The target is the putative septation protein SpoVG from Acholeplasmataceae: MKVTDVKVRKINGESRLRGVSSITFENQFVVNDIRIIEGERGIFIAMPSRKTSKGNFRDIAHPINSETRQIIENCIKTKYQDLLDNPPQEEDFSQNSEN

The starting binder was this nanobody: QVQLVESGGGLVQAGGSLRLSCAASGRTGSIRLMGWYRQAPGKQRELVAAIFSDGYISYGDFVKGRFTISRGNAKNTVYLQMNSLSVEDTAVYYCAAISLDINDDDPDKDKVEEYWGQGTQVTVSS

The two are predicted to dock like this:
Amino acid sequence: MKVTDVKVRKINGESRLRGVSSITFENQFVVNDIRIIEGERGIFIAMPSRKTSKGNFRDIAHPINSETRQIIENCIKTKYQDLLDNPPQEEDFSQNSEN
Amino acid sequence: QVQLVESGGGLVQAGGSLRLSCAASGRTGSIRLMGWYRQAPGKQRELVAAIFSDGYISYGDFVKGRFTISRGNAKNTVYLQMNSLSVEDTAVYYCAAISLDINDDDPDKDKVEEYWGQGTQVTVSS
Repeated sequence: MKVTDVKVRKINGESRLRGVSSITFENQFVVNDIRIIEGERGIFIAMPSRKTSKGNFRDIAHPINSETRQIIENCIKTKYQDLLDNPPQEEDFSQNSEN
Repeated sequence: QVQLVESGGGLVQAGGSLRLSCAASGRTGSIRLMGWYRQAPGKQRELVAAIFSDGYISYGDFVKGRFTISRGNAKNTVYLQMNSLSVEDTAVYYCAAISLDINDDDPDKDKVEEYWGQGTQVTVSS
């Protein structure tokens, strides 16, 4: 199963949450809301989850073998690092002001 | 808040075994990951083993099948069974947890916290 697109949106804040990602497989299936978390020794990738009625969390989509998990993690980490190295420019609304 | 308390460290001869325990208390319902890290003198802290709330387990490369992480039925305790210990395993072993309290309306507003125990010393003598 091949990853065919990776999108990352950076999140700036006080928490260790650094971004949210989506991954497209085979140009056919997307998984949204993958979390990028900064831990003590680097970036963790958390699969999308929902809170159960008992207050625990259950992943709603996840890899079932280590090879696939490593592919997903590497793709997301690479894209996240690229955004850190090449930040997108913010739109400057002051240039759109009327005189 | 979450508190983590480790136990089970100590002195053991090479080739021996130890079992570490970590109990989480407080607001534990949002814990997504619990695990073990270690730090030897003069070295960086490194992953030993982690278990996600859905049961996925990751091990550090140096473990090579010697250690096993497990979770108690009460869900707030993790264990690290360490077998075939060598002097290279001498370190302070830390329990860690990551909580993720998701926001159903806006993932940007998720709350993520990282918690650490005080550490337990494991010393392997030859």

The site spanned target strands carrying Arg35, Ile37, Phe44, Phe57 and Asp59, nearby loops, and a helix bearing Arg69. The nanobody reached it with all three CDRs and part of its framework. Numbering is sequential along each chain. All structures and outcomes here were computed, not measured.

With G29I/I102F, predicted affinity fell relative to the start. Binder Gly29 had grazed target Gly55, Asn56 and Phe57, while Ile102 had rested on target Arg35 and Phe57. Added bulk may have crowded this patch, but the new complex was too uncertain to tell.

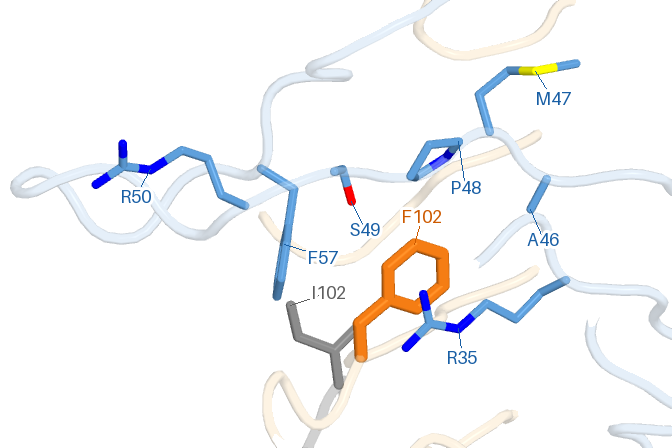
I102F is shown with the old side chain in gray, the new one in orange, and target residues including Arg35 and Phe57 in blue. These views use one predicted model apiece and draw its polar contacts as dashes; the description keeps to bonds found in a majority of the models.

L100I/D108W was disfavored by the calculation. Binder Leu100 had made only light contact, whereas Asp108 had formed a salt bridge with target Arg9 and lain against Ile11. Tryptophan cannot keep that charge pair, though without a reliable pose neither swap could be blamed.

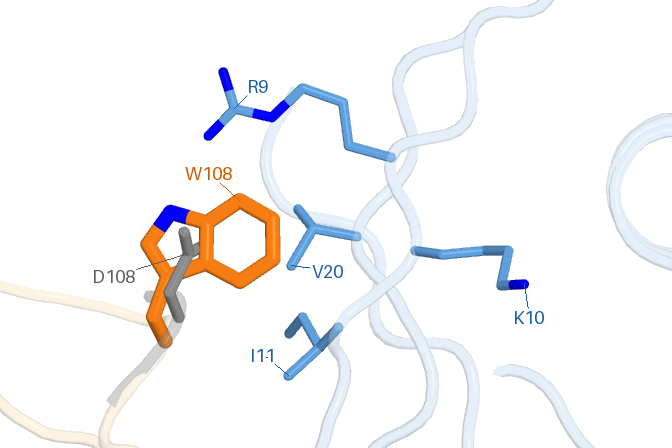
D108W is shown with target Arg9, Ile11 and Val20.

F52W/D110Q weakened the modelled interaction. Binder Phe52 had leaned on target Arg69, and Asp110 had touched target Leu17 and paired with Arg35. The swaps enlarged the ring and removed a complementary charge, and the nanobody could no longer be placed with confidence.

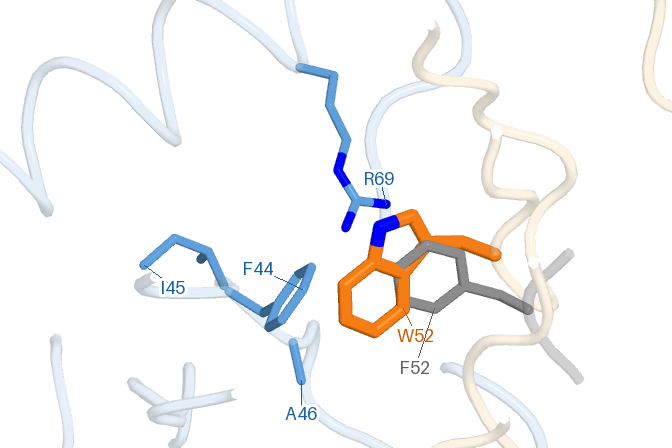
F52W is shown with target Phe44 and Arg69.

Predicted affinity dropped with S30L/L100Y. Both original binder residues had brushed target Phe57, with Leu100 also near target Arg35. Larger side chains might have filled out those contacts, but no dependable pose emerged.

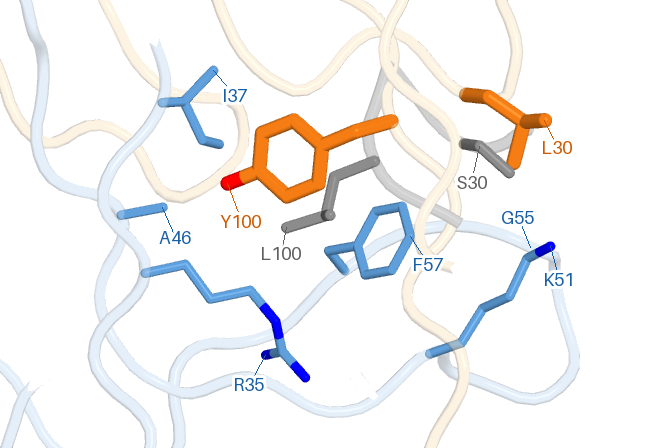
L100Y and S30L are shown with target Arg35, Ile37 and Phe57.

Y56D/E114L left the modelled interaction about the same and was not kept. Binder Asp56 still touched target Arg69, as the tyrosine had, but sat near the like charge of target Glu73. Binder Leu114 kept contact with target Arg16 while giving up the salt bridge to it and a hydrogen bond to the backbone of target Glu40. It also removed a repulsion with Glu40, so gains and losses may have cancelled.

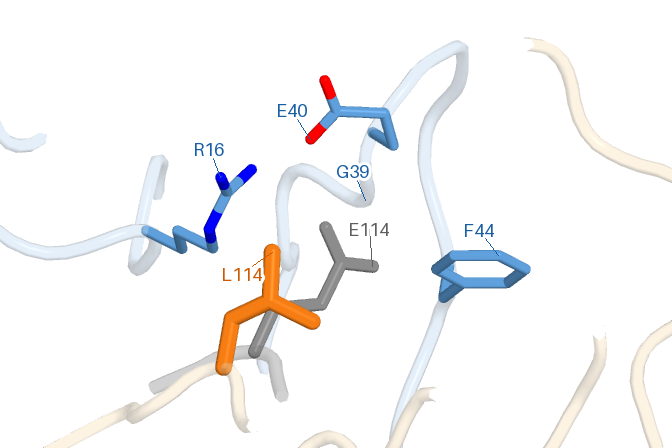
E114L is shown with target Arg16, Gly39 and Glu40.

The calculation disfavored D54L/D110N. Leucine removed the binder acid that had lain against target Asp59, but asparagine removed the charge paired with target Arg35. The second effect may have dominated, although the new geometry was too doubtful to read.

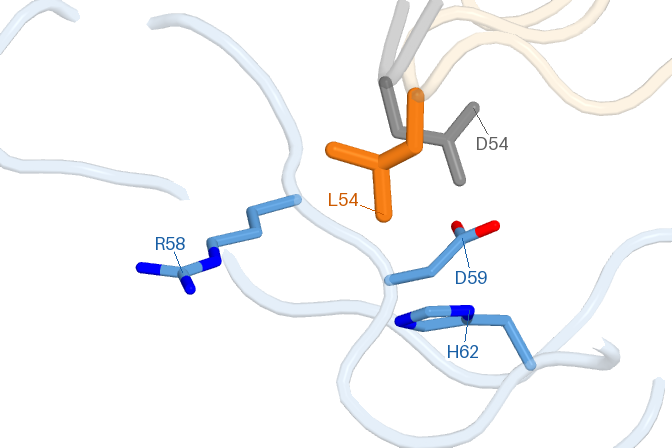
D54L is shown with target Arg58, Asp59 and His62.

L33Y/Y56A made little difference to predicted affinity, so the start remained the running best. Binder residue 33 still met target Phe44, and residue 56 still met target Arg69 even as alanine, suggesting that the ring at 56 was dispensable.

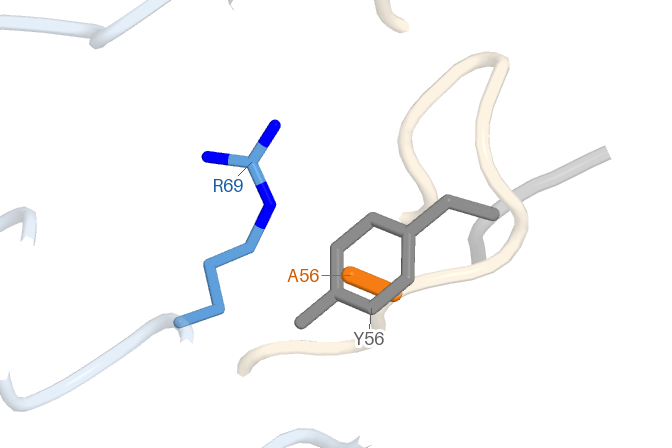
Y56A is shown with target Arg69.

With D54E/I102V, predicted affinity rose, and this design became the running best. Binder Asp54 had simply pressed against target Asp59. Glu54, one carbon longer, stayed near that acid but reached target His62 and formed a salt bridge with Arg69, while its backbone hydrogen-bonded to Asp59. Binder Val102 kept the isoleucine's contacts with target Arg35 and Phe57. The glutamate's reach is a plausible explanation, but the smaller valine may also have helped.

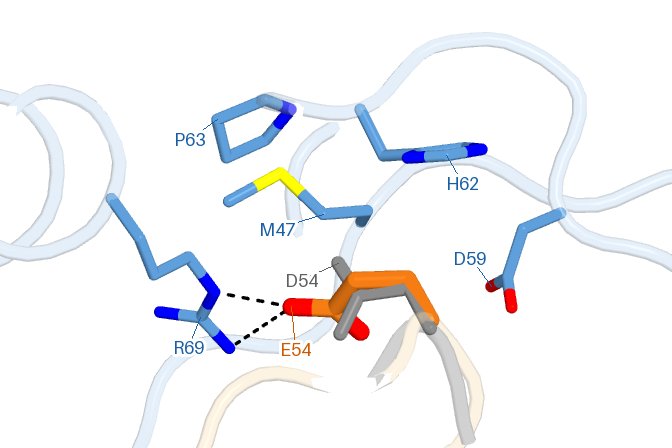
D54E is shown with target Asp59, His62 and Arg69, with the old binder laid onto the new pose.

S30G/D101E strengthened the modelled interaction, and both swaps joined the running best. Binder Ser30 had by now settled against target Phe57, which Gly30 only skimmed, and residue 101 touched that ring as either acid. These contacts did not explain the gain.

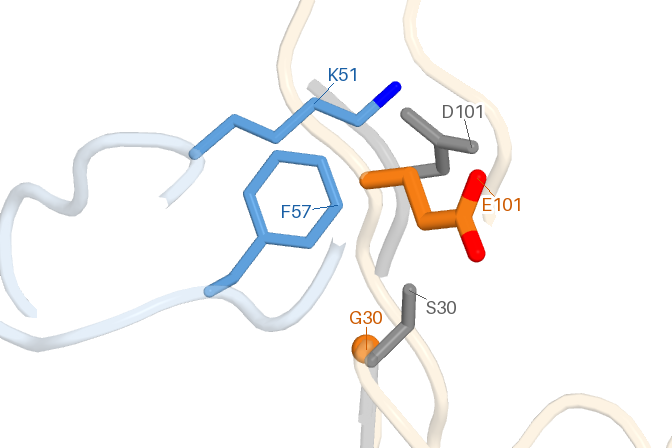
D101E and S30G are shown with target Lys51 and Phe57.

Y56D/V102W sent predicted affinity down sharply. In the running best, binder Tyr56 lay against target Ser66 and Arg69 and hydrogen-bonded to Gln70, while Val102 sat on target Arg35 and Phe57. The new design had no trustworthy pose. Y56D had been tolerated earlier in different company, which cast some suspicion on the bulky tryptophan.

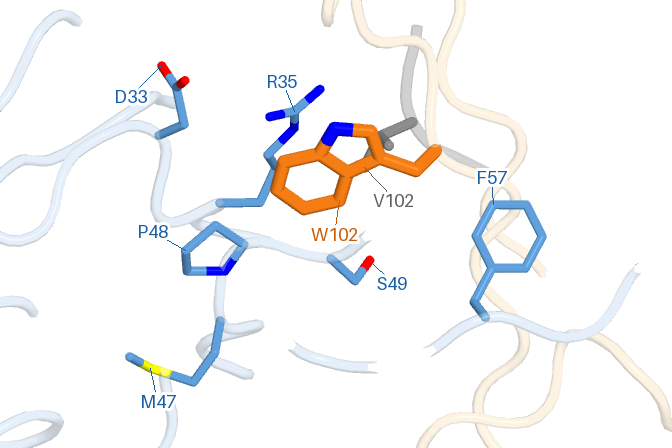
V102W is shown with target Asp33, Arg35 and Phe57.

G30I/R32Y was strongly disfavored by the calculation. Binder Arg32 had formed a salt bridge with target Asp59 and a hydrogen bond to the backbone of Phe57, whereas tyrosine turned to target Arg35, Ile37 and Ala46. Binder Ile30 gained packing against target Ser49 and Phe57, but the backbone hydrogen bond between binder Gly29 and target Phe57 disappeared. The new contacts apparently could not replace the lost polar ones.

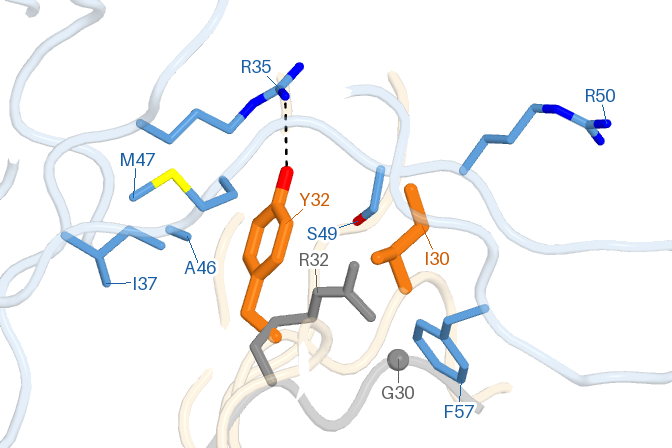
R32Y and G30I are shown with target Arg35, Ile37, Ser49 and Phe57.

The modelled interaction became much weaker with F52Y/E101W. Both binder positions kept their partners, target Phe44 and Arg69 for 52 and target Phe57 for 101. However, binder Ser53 and Glu54 lost their hydrogen bonds to target Asp59, and Glu54 left target His62. A disturbed CDR2 may have cost more than binder Asp108 recovered by regaining its salt bridge with target Arg9.

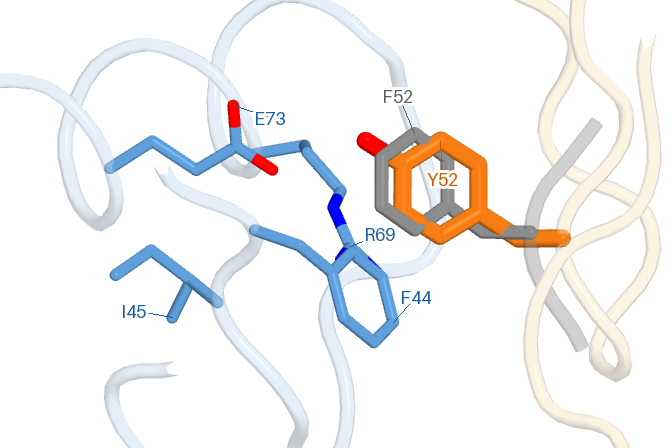
F52Y is shown with target Phe44, Arg69 and Glu73.

For G29W/D110E, predicted affinity fell steeply. Binder Trp29 traded the glycine's backbone hydrogen bond with target Phe57 for packing against Lys51, Gly55 and Phe57. Binder Glu110 held the salt bridge to target Arg35 but left Leu17. Binder residues 100 to 102 also lost packing, suggesting a wider shift in CDR3.

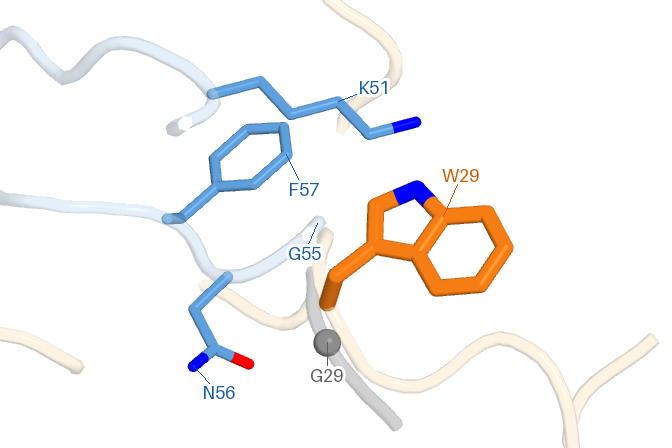
G29W is shown with target Lys51, Gly55 and Phe57.

The calculation heavily disfavored E54W/D108F. Binder Asp108 had only grazed target Ile11 in the running best, whereas Glu54 had engaged target Asp59, His62 and Arg69. Losing the glutamate seemed the likelier cause, but there was no credible pose to check.

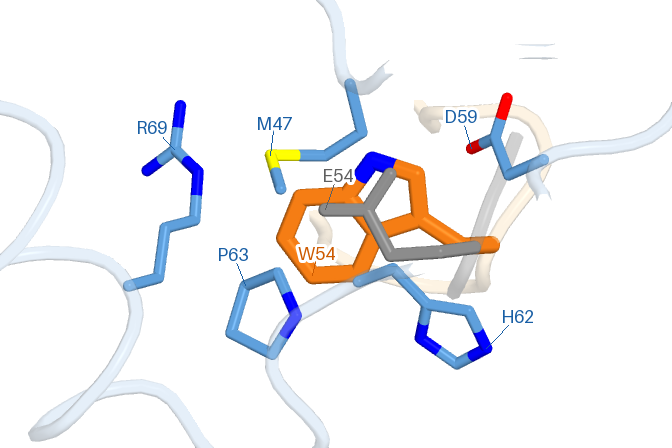
E54W is shown with target Asp59, His62 and Arg69.

D108E/D110E made the modelled interaction weaker. Binder Glu108 lay more fully against target Ile11, and Glu110 kept target Leu17 and Arg35 while its backbone gained a hydrogen bond to Ser15. Yet binder Leu100, Glu101 and Val102 came away from target Ile37, Phe57 and Arg35, respectively. The longer acids may have unsettled the loop despite preserving its charge.

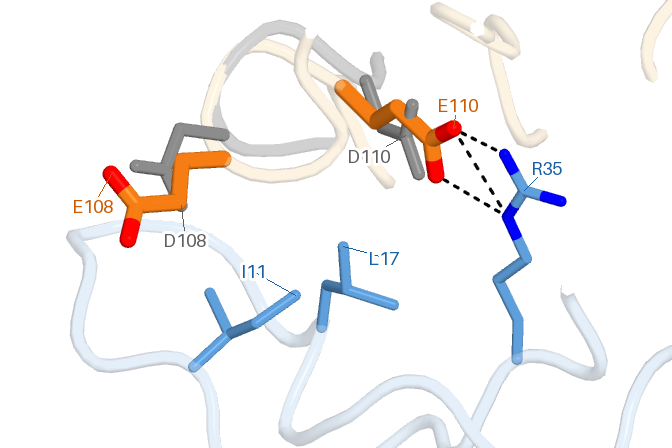
D110E and D108E are shown with target Ile11, Leu17 and Arg35.

R32G/D108E brought a large fall in predicted affinity. Binder Asp108 had little contact to lose, but glycine at 32 removed the side chain that had held target Asp59 and the Phe57 backbone. That loss probably mattered more, although the nanobody's new placement was uncertain.

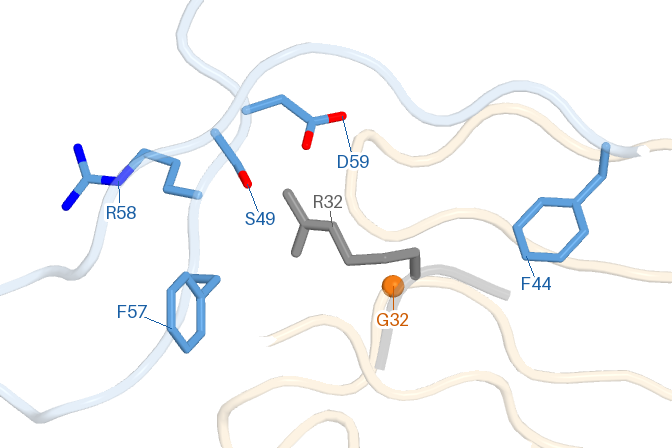
R32G is shown with target Phe44, Phe57 and Asp59.

With E101L/V112F, the modelled interaction weakened greatly. Binder residue 101 stayed on target Phe57, and Phe112 added target Gly39 and Phe44 to the valine's contacts with Arg16 and Ile37. Meanwhile binder Leu33 lost target Phe44, and binder Ser53 and Glu54 lost their hydrogen bonds to target Asp59. The larger ring may have displaced existing contacts in making its own.

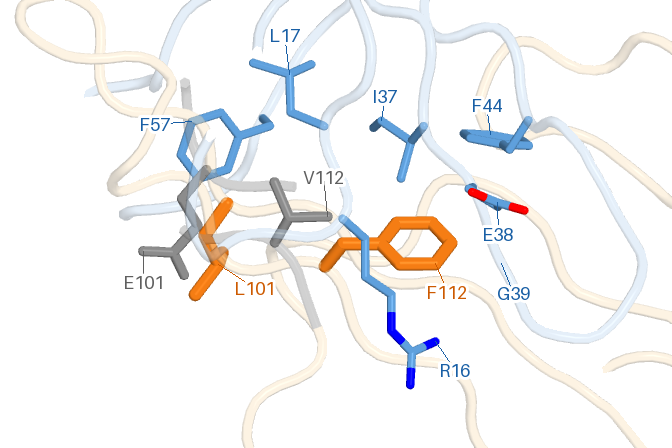
V112F and E101L are shown with target Arg16, Ile37, Phe44 and Phe57.

F52I/D104P was favored by the calculation and became the running best. Binder Ile52 kept the hydrophobic contact with target Phe44 and let go of Arg69, while binder Glu54 exchanged the hydrogen bond from its backbone to target Asp59 for packing. Binder residue 104 had no lasting target contact before or after. Proline may have stiffened CDR3, or isoleucine may have fitted better, but the contacts did not settle it.

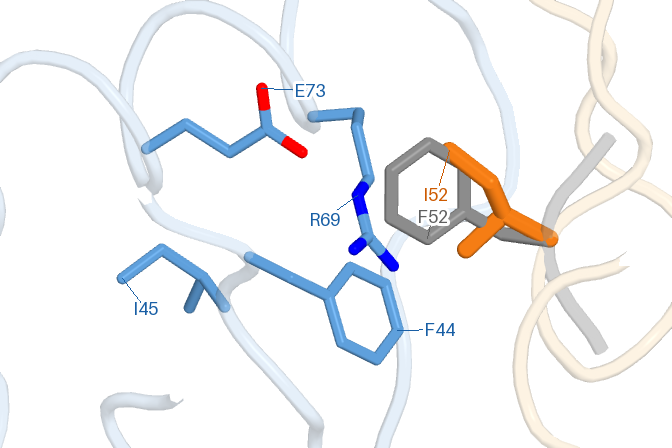
F52I is shown with target Phe44 and Arg69.

I57K/V102I lowered predicted affinity sharply. Binder residue 57 made no steady target contact in either form, and Ile102 touched target Arg35 and Phe57 as valine had. The hydrogen bond from binder Ser53 to target Asp59 was lost, but little else accounted for so large a fall.

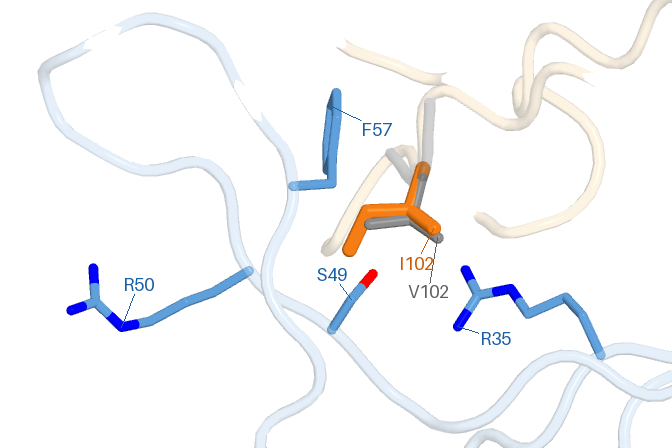
V102I is shown with target Arg35, Ser49 and Phe57.

The best design overall carried S30G/F52I/D54E/D101E/I102V/D104P, with a confidently modelled interface and a predicted affinity far above that of the start. Its sequence was: QVQLVESGGGLVQAGGSLRLSCAASGRTGGIRLMGWYRQAPGKQRELVAAIISEGYISYGDFVKGRFTISRGNAKNTVYLQMNSLSVEDTAVYYCAAISLEVNPDDPDKDKVEEYWGQGTQVTVSS

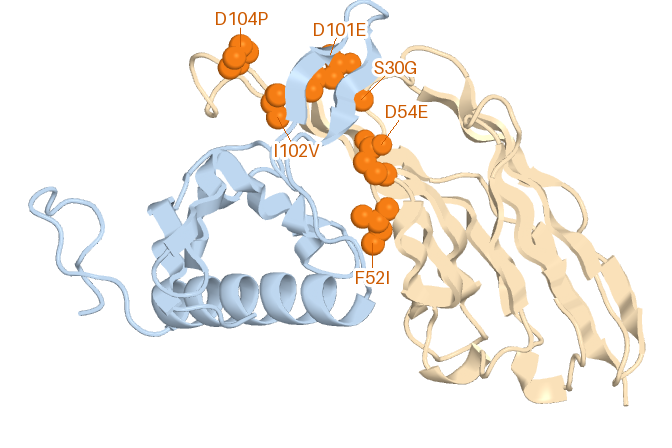
The whole final complex is shown with the target in pale blue, the binder in pale orange, and the side chains that differ from the start as orange spheres.

Taken together, the predictions favored compact hydrophobic packing flanked by well-placed charges, although every swap came in a pair and single-position preferences remain inferences. Around target Asp59, they favored arginine at binder position 32 for the salt bridge, serine at 53 for a hydrogen bond, and glutamate at 54, which in the final model bonded to the Asp59 backbone and reached target His62. Opposite target Arg35 they favored aspartate at binder 110, since every design with an amide or a longer acid there fared worse.

The favored packing came from aliphatic side chains: binder Leu33, Ile52 and Ile98 on target Phe44, binder Leu100 and Val112 on target Ile37, and binder Val102 on target Arg35 and Phe57. Beside Phe57, the preferred binder had glycines at 29 and 30 and glutamate at 101, with proline away from the interface at 104. Binder positions 33, 56 and 114 appeared more forgiving. The predictions argued against adding bulk at binder 29, 30, 52, 102 or 112, and against any new contact gained at the expense of the polar network around target Asp59.